A binder for this site must fit short helices and loops where charged and amide side chains, which need polar partners, lie beside exposed rings. The target is a helix-turn-helix transcriptional regulator from Bacilli, and the binder is an antibody Fv.

Target: MSNFGSDVFEELERKGITQRQLAQALGISAPYLNDILNGRREATLQKERIKAYLKEKEEAKHGQR

Starting binder: VH: QVQLVESGGGVVRPGRSLRLSCAASGFTFSSYTMNWVRQAPGKGLEWVAYIYDDGNVKYYRDSVKGRFTISRDDSKNTLYLQMNSLRTEDTAVYYCARDDYSDNGSTYQSIGFAVWGLGTTVTVSS VL: DIVMTQSPLSLSVTPGEPASISCRSSQSLLSNQGNNFLDWYLQKPGHSPQLLIYLASNRFSGVPDRFSGSGSGTEYTLKISRVEAEDVGVYYCMQSFSDLLTFGQGTKLEIK

Computed backbone of the complex, before any changes:
């Protein structure tokens, strides 16, 4: 099973999105986001918001009709 | 110059309250996660609480949870620790500490407690 | 809570000689990104603590290069290649891997 934080970091790199940009988009502290991605916080709700945001960016990139 | 100055310590009986302040200067206070660390006489360092830079998320050591409240007022560049229901084991020097980081756009790196105040003494005795 | 255990608790060193302090954690401090969330602090007599090493091996700005940190997972070491008089004090490791931060009990370094 993939590590959530590692999967997110790979996707951010691939999409050219910084951790600070992600934190700003989610309206949370950049240090807090970094702690979540390093596995230091359970933050289930925030993890769901991260997944939704990245999926939205993937769909927008492909020009979905 | 970067500086942290604690105040509000004193001598109180068990069950009473104190509010500690930490005045920050020489840096953008609102950009940093802040901590309280204490040291009982003749003992080691003990982390107490931290609050993230946006003030929304806070963590406490178990022994103070429900009794202590960390807060910040970025307009006054001040960190606070409200200490209720004080116990003799809360007797210590209380330090505030700035949790540093570097962020070059793509890479965020935690650095640790790079700036400390001089401490304020809290004595809880009957 | 993650328990941090330092060894030795007291150390007496002749100036110019090396010193080594170890720190063991009850759980791994290695993050899913490969960072070891272990810092080292020095508290000189009568002073506030000061940061020496962060993320196990990174020397903080202004810290002399005679200080070095190493280790991963559950075992960490701080080394001083040549102890000087100004190095006297109590050394603490601290983990920041957990949301509840913990220090080791401290190692007092004295000069013979």
């Amino acid at each position: 099973m993939s590590n959530f934080g590692s999967d997110v970091f790979e996707e951010l790199e691939r999409k050219g999105i910084t951790q600070r940009q992600l934190a700003q988009a989610l309206g949370i502290s950049a240090p807090y986001l970094n702690d979540i991605l390093n596995g230091r916080r359970e933050a289930t709700l925030q993890k769901e918001r991260i997944k939704a945001y990245l999926k939205e960016k993937e769909e927008a990139k492909h020009g979905q009709r | 110059q970067v500086q942290l100055v604690e105040s509000g310590g004193g001598v109180v009986r068990p069950g009473r309250s104190l509010r500690l302040s930490c005045a920050a200067s020489g840096f953008t206070f609102s950009s940093y996660t802040m901590n309280w660390v204490r040291q009982a006489p003749g003992k080691g360092l003990e982390w107490v609480a931290y609050i993230y830079d946006d003030g929304n998320v806070k963590y406490y050591r178990d022994s103070v949870k429900g009794r202590f409240t960390i807060s910040r007022d970025d307009s006054k560049n001040t960190l606070y620790l409200q200490m209720n229901s004080l116990r003799t084991e809360d007797t210590a020097v209380y330090y505030c500490a700035r949790d540093d980081y570097s962020d070059n756009g793509s890479t965020y790196q935690s650095i640790g407690f790079a700036v400390w105040g001089l401490g304020t003494t809290v004595t809880v005795s009957s | 809570d993650i328990v941090m255990t330092q060894s030795p608790l007291s150390l007496s060193v002749t100036p110019g000689e090396p010193a080594s302090i170890s720190c063991r954690s009850s759980q791994s401090l290695l993050s899913n990104q490969g960072n070891n969330f272990l810092d080292w602090y020095l508290q000189k007599p009568g002073h506030s603590p000061q940061l020496l090493i962060y993320l196990a091996s990174n020397r903080f700005s202004g810290v002399p290069d005679r200080f070095s940190g190493s280790g991963s997972g559950t075992e960490y070491t701080l080394k001083i290649s040549r102890v000087e008089a100004e190095d006297v004090g109590v050394y603490y490791c601290m983990q920041s891997f957990s949301d509840l931060l913990t220090f080791g009990q401290g190692t007092k370094l004295e000069i013979k």

All structures and binding outcomes here are computed, not measured. Numbering runs sequentially along each chain rather than following an antibody scheme, and residues without a heavy-chain or light-chain label are the target's, though mutations are always the binder's.

Problem: Light-chain Phe37, in CDR-L1, rests against Asn38 and Arg40. Is the Phe37Tyr variant predicted to hold the target more tightly?

Solution: Seemingly yes; predicted binding improves, making this the running best. Tyrosine keeps only the Arg40 contact, so the contacts do not explain the gain.

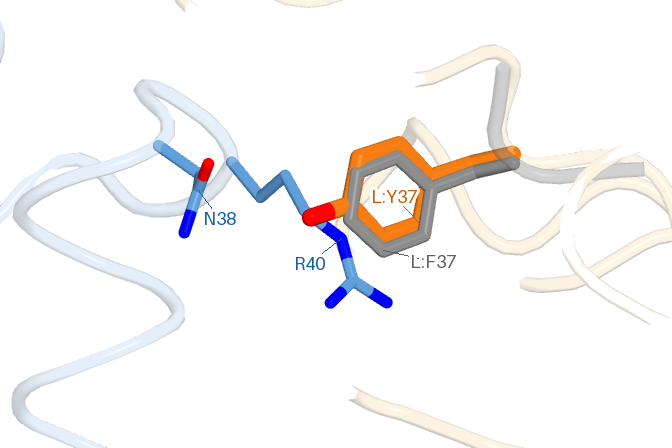
Light-chain Phe37Tyr is shown by Asn38 and Arg40, with the old side chain gray, the new one orange and target residues blue. Each close-up shows one of several predicted models, with close polar atoms joined by dashes; the text follows the consensus of the predictions, so the two can differ.

Problem: Heavy-chain Tyr52, in CDR-H2, lies against Pro31, Tyr32 and Asp35 and hydrogen-bonds to Asp35 and Arg41. Does Tyr52Phe compromise recognition?

Solution: Yes, predicted recognition suffers severely, and no reliable pose emerges. Only the hydroxyl is removed, suggesting that its hydrogen bonds anchor the interface.

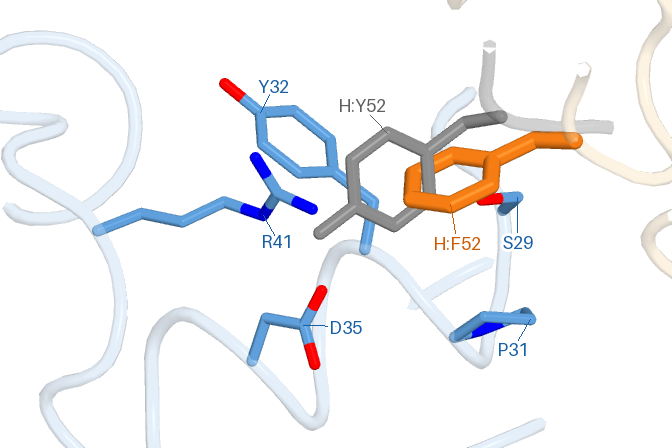
Heavy-chain Tyr52Phe appears with Pro31, Tyr32, Asp35 and Arg41.

Problem: Light-chain Gln33 hydrogen-bonds to Ser6 and touches Phe9, light-chain Phe60 has no stable contact, and heavy-chain Tyr52 bridges Asp35 and Arg41. Is weaker binding expected from heavy-chain Tyr52Phe with light-chain Gln33Glu/Phe60Tyr?

Solution: Yes, far weaker binding is predicted, with no dependable pose. The missing hydroxyl alone could account for this.

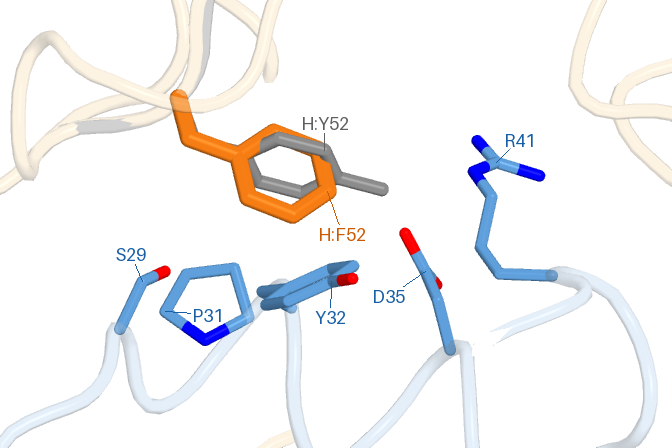
Heavy-chain Tyr52Phe is overlaid on the earlier pose near Asp35 and Arg41.

Problem: Heavy-chain Phe29 has no stable contact, heavy-chain Asp53 hydrogen-bonds to Ser29 and touches Pro31, and light-chain Gln33 meets Ser6 and Phe9. Does heavy-chain Phe29Ile/Asp53Asn with light-chain Gln33Glu tighten the predicted hold?

Solution: Seemingly not; the modelled grip loosens. The pose shifts, with the asparagine engaging Pro31, Asn34 and Asp35 and the glutamate moving to Ala25 and Gly27. The lost serine bonds may matter, but no mutation is isolated.

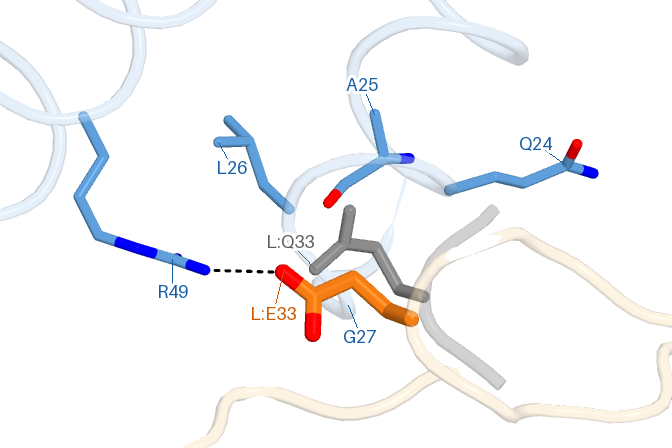
Light-chain Gln33Glu appears near Ala25 and Gly27, with the old binder overlaid on the new pose.

Problem: Heavy-chain Tyr52 bonds to Asp35 and Arg41, heavy-chain Asp53 to Ser29, and light-chain Asn32 to Asn3. Does heavy-chain Tyr52Arg/Asp53Glu with light-chain Asn32Asp compromise recognition?

Solution: Yes, predicted recognition falls sharply, and the binder cannot be placed reliably. Losing the tyrosine is a plausible cause, though the other mutations may contribute.

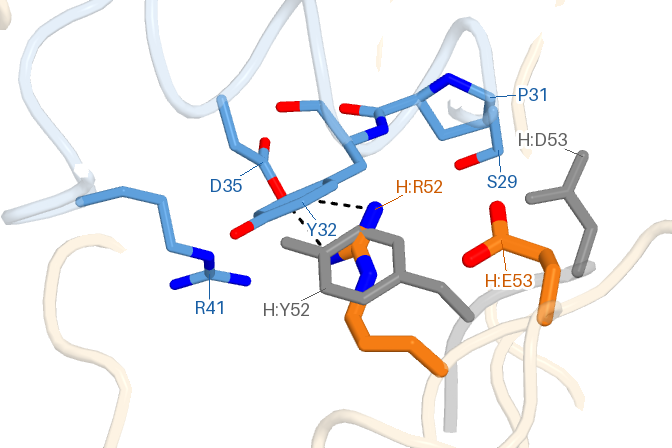
Heavy-chain Tyr52Arg/Asp53Glu is drawn with Ser29, Asp35 and Arg41.

Problem: Light-chain Tyr37 leans on Arg40. Is the Tyr37Ala variant expected to bind less well than the running best?

Solution: Yes, weaker binding is predicted. Alanine makes no lasting contact, and nearby light-chain contacts rearrange. Both phenylalanine and tyrosine reach Arg40, so a ring probably helps support it.

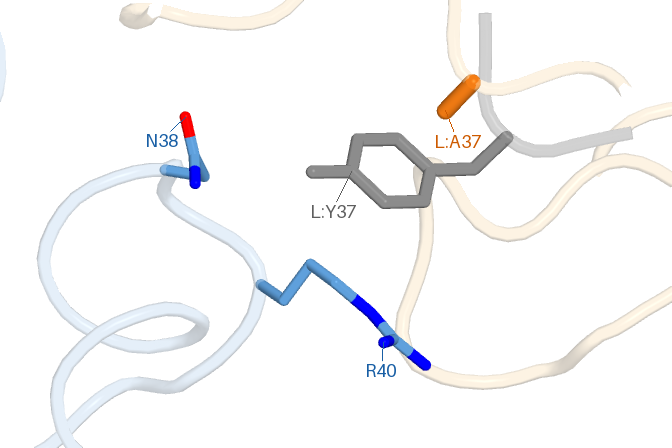
Light-chain Tyr37Ala appears with Asn38 and Arg40.

Problem: Heavy-chain Asp53, in CDR-H2, hydrogen-bonds to Ser29 and touches Pro31. Is the Asp53Met variant expected to hold on more tightly?

Solution: Seemingly not; its predicted grip loosens. Methionine touches both residues but loses the hydrogen bond. The earlier asparagine variant also lacks that bond, suggesting that it matters.

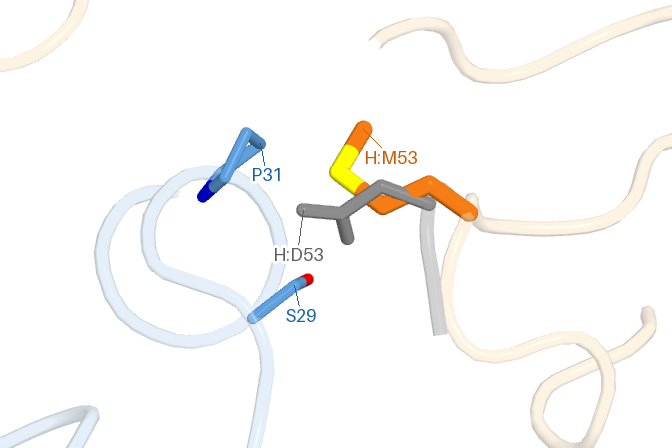
Heavy-chain Asp53Met is shown beside Ser29 and Pro31.

Problem: Heavy-chain Tyr101, in CDR-H3, makes no consistent target contact. Does Tyr101Arg compromise recognition?

Solution: No, predicted recognition improves, and this becomes the running best. Arginine touches Pro31, hydrogen-bonds to Asn34 and forms a salt bridge with Asp35. These gains apparently outweigh repulsion from nearby Arg40.

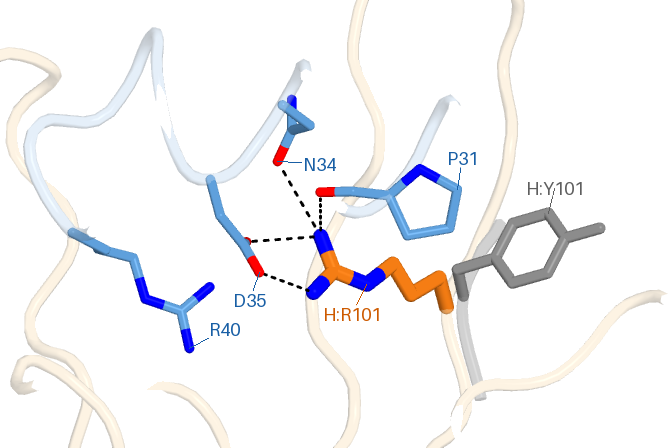
Heavy-chain Tyr101Arg appears among Pro31, Asn34, Asp35 and Arg40.

Problem: Heavy-chain Tyr50 hydrogen-bonds to Arg41, heavy-chain Arg101 pairs with Asp35, and light-chain Asn32 meets Asn3, Leu37 and Asn38. Is weaker binding expected from heavy-chain Tyr50Asp/Arg101His with light-chain Asn32Trp?

Solution: Yes, much weaker binding is predicted, without a trustworthy pose. Mostly neutral histidine probably forfeits the salt bridge and tryptophan may crowd its site, but the effects cannot be separated.

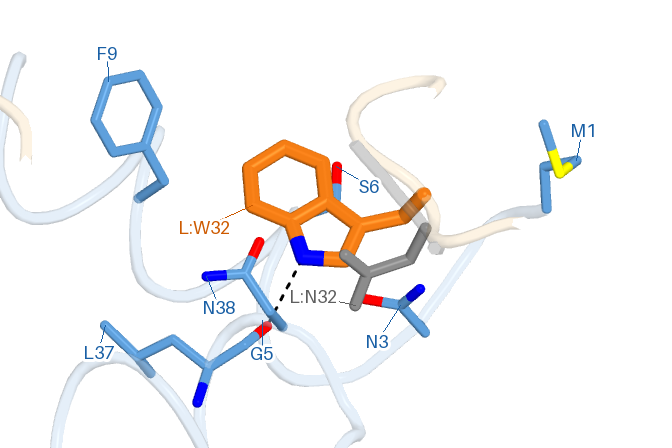
Light-chain Asn32Trp is drawn with Asn3, Leu37 and Asn38.

Problem: Heavy-chain Phe113, in CDR-H3, has no lasting target contact. Is the Phe113Met variant predicted to hold on more tightly?

Solution: Seemingly not; its computed grip stays similar, and the running best stands. Methionine also stays off the target, which probably explains the tolerance.

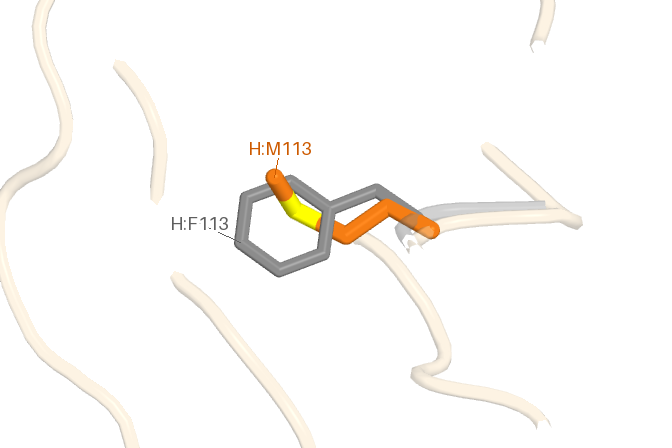
Heavy-chain Phe113Met has no target residue near enough to draw.

Problem: Heavy-chain Ser110, in CDR-H3, only grazes Arg40. Does Ser110Met compromise recognition?

Solution: Yes, predicted recognition is compromised. Methionine makes fuller contact with Arg40, so contacts alone do not explain the loss. A larger, nonpolar group may suit these charged surroundings poorly.

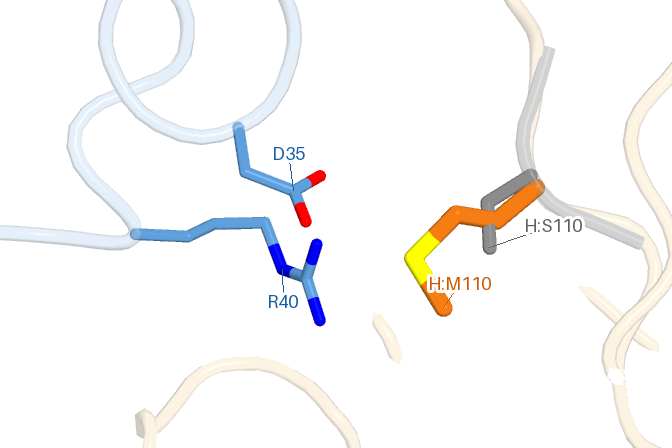
Heavy-chain Ser110Met appears beside Asp35 and Arg40.

Problem: Heavy-chain Tyr59, in CDR-H2, lies against Arg41. Is the Tyr59Trp variant expected to bind less well than the running best?

Solution: No, comparable binding is predicted, and the mutation is not kept. Tryptophan retains Arg41 and adds Tyr32, while light-chain Asn32 loses its packing against Asn3. Either ring seems adequate.

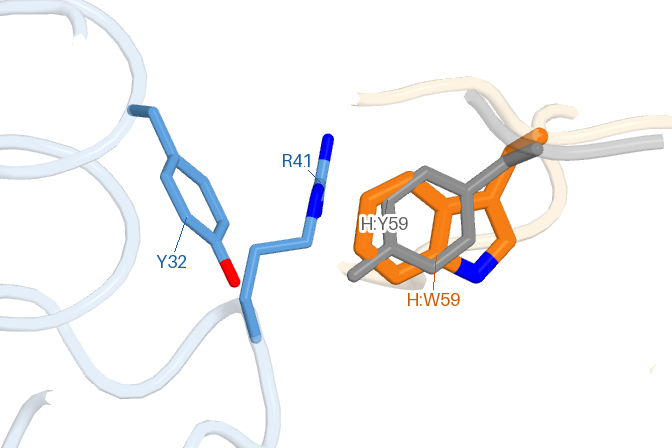
Heavy-chain Tyr59Trp is shown with Tyr32 and Arg41.

Problem: Heavy-chain Ser106 makes a backbone hydrogen bond to Gln19, heavy-chain Tyr108 covers Gln19, Ala30 and Asn34, and light-chain Phe97 touches Arg40. Does heavy-chain Ser106Thr/Tyr108Gly with light-chain Phe97Asp tighten the modelled hold?

Solution: Seemingly not; the predicted grip loosens greatly. Both heavy-chain positions disengage, the new aspartate merely brushes Gly39 and Arg40, and heavy-chain Asp103 loses its salt bridge with Arg20. Glycine may unsettle CDR-H3, though its share is unknown.

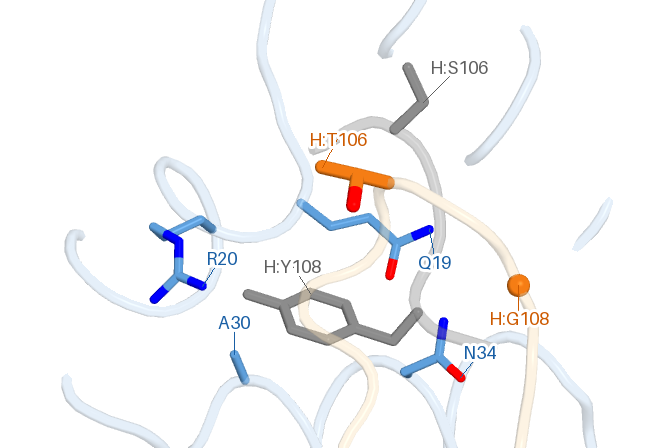
Heavy-chain Ser106Thr/Tyr108Gly appears with Gln19, Arg20, Ala30 and Asn34.

Problem: Light-chain Ser96, in CDR-L3, hydrogen-bonds to Arg40 through its backbone. Does Ser96Tyr compromise recognition?

Solution: Yes, modelled recognition declines, although the bond survives and the ring adds contact with Arg40. As at heavy-chain position 110, extra bulk may crowd this arginine.

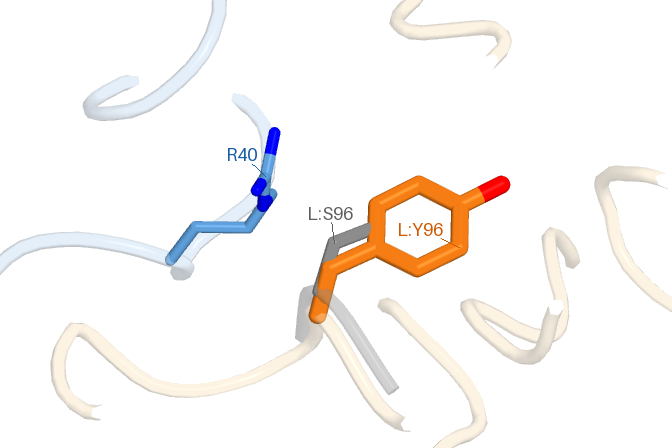
Light-chain Ser96Tyr is drawn beside Arg40.

Problem: In CDR-L3, light-chain Phe97 touches Arg40 and light-chain Asp99 touches Arg41, while heavy-chain Phe113 stays off the target. Is weaker binding expected from heavy-chain Phe113Met with light-chain Phe97Gln/Asp99Glu?

Solution: No; better binding is predicted, and this becomes the running best. Glutamine skims Gly39, Arg40 and Arg41, and glutamate keeps the Arg41 contact. Heavy-chain Tyr108 gains packing and a hydrogen bond with Arg20, and light-chain Asn32 gains a backbone bond to Asn3. Methionine alone changes little, so the light-chain pair probably contributes, perhaps by suiting this polar, positive loop.

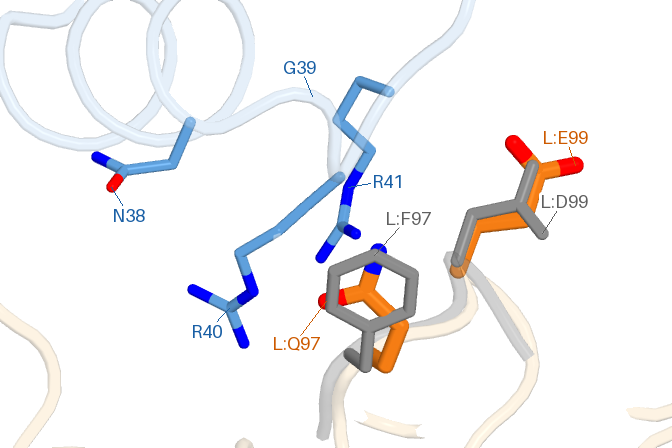
Light-chain Phe97Gln/Asp99Glu appears with Gly39, Arg40 and Arg41.

Problem: Heavy-chain Tyr50 bonds to Arg41, heavy-chain Arg101 pairs with Asp35, and heavy-chain Tyr108 spans Gln19, Arg20, Ala30, Pro31 and Asn34. Is the Tyr50Ile/Arg101Lys/Tyr108Asn variant predicted to hold on more tightly?

Solution: Seemingly not; its computed grip loosens drastically, leaving no credible pose. Keeping a positive charge is apparently insufficient when both rings and arginine's shape are lost.

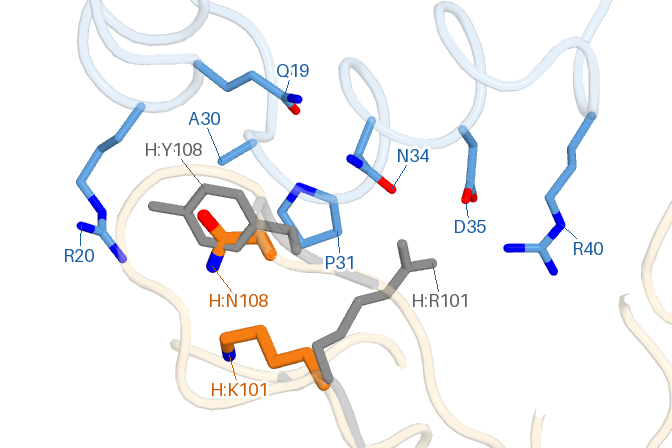
Heavy-chain Arg101Lys/Tyr108Asn is shown with Arg20, Pro31, Asn34 and Asp35.

Problem: Heavy-chain Tyr59 touches Arg41, heavy-chain Tyr108 covers the patch around Arg20 and Ala30, and light-chain Gln33 hydrogen-bonds to Asn3 and Ser6 while touching Phe9 and Asn38. Does heavy-chain Tyr59Met/Tyr108Ser with light-chain Gln33Ser compromise recognition?

Solution: Yes, predicted recognition drops steeply, and the placement is uncertain. Smaller side chains probably give up several contacts at once, with no single cause identifiable.

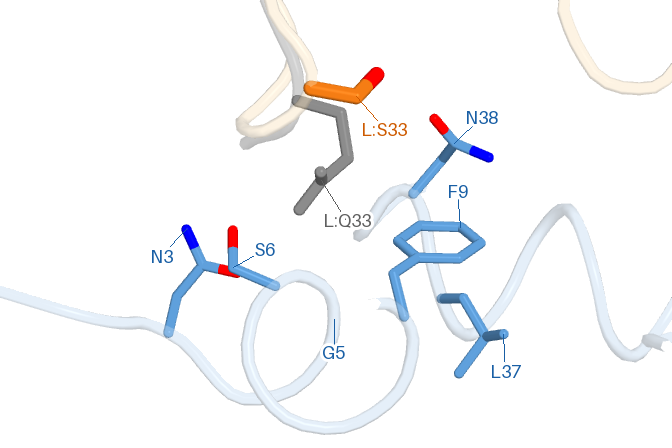
Light-chain Gln33Ser is overlaid on the earlier pose near Asn3, Ser6, Phe9 and Asn38.

The best design overall carries heavy-chain Tyr101Arg/Phe113Met and light-chain Phe37Tyr/Phe97Gln/Asp99Glu. It is predicted to bind far better than the start, through a confidently modelled interface.

Final binder: VH: QVQLVESGGGVVRPGRSLRLSCAASGFTFSSYTMNWVRQAPGKGLEWVAYIYDDGNVKYYRDSVKGRFTISRDDSKNTLYLQMNSLRTEDTAVYYCARDDRSDNGSTYQSIGMAVWGLGTTVTVSS VL: DIVMTQSPLSLSVTPGEPASISCRSSQSLLSNQGNNYLDWYLQKPGHSPQLLIYLASNRFSGVPDRFSGSGSGTEYTLKISRVEAEDVGVYYCMQSQSELLTFGQGTKLEIK

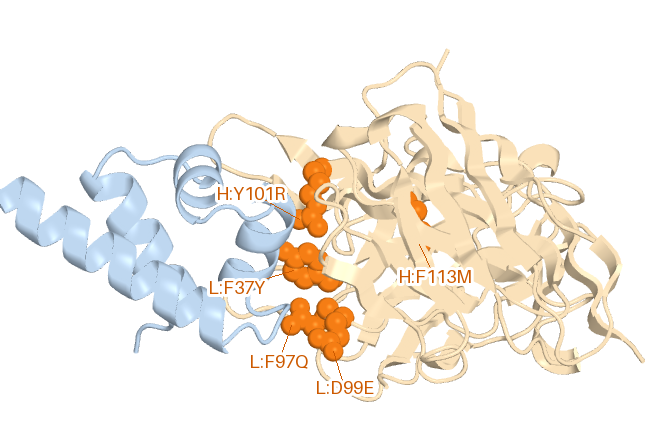
The final complex shows the target in pale blue, the binder in pale orange and the changed side chains as orange spheres.

The predictions favor a binder that gives Asp35 and Arg41 polar partners, most clearly through tyrosine at heavy-chain 52, hydroxyl included, and arginine at heavy-chain 101. They also favor aspartate at heavy-chain 53 for Ser29 and tyrosine at light-chain 37 against Arg40, while either tyrosine or tryptophan serves at heavy-chain 59. Evidence from combined mutations, which is less certain, supports tyrosines at heavy-chain 50 and 108, amides at light-chain 32, 33 and 97, and glutamate at light-chain 99.

The predictions disfavor trading hydrogen bonds for nonpolar contact, removing the ring at light-chain 37, and putting bulky residues in place of the serines at heavy-chain 110 and light-chain 96. On this target, matched polar chemistry appears to count for more than added bulk.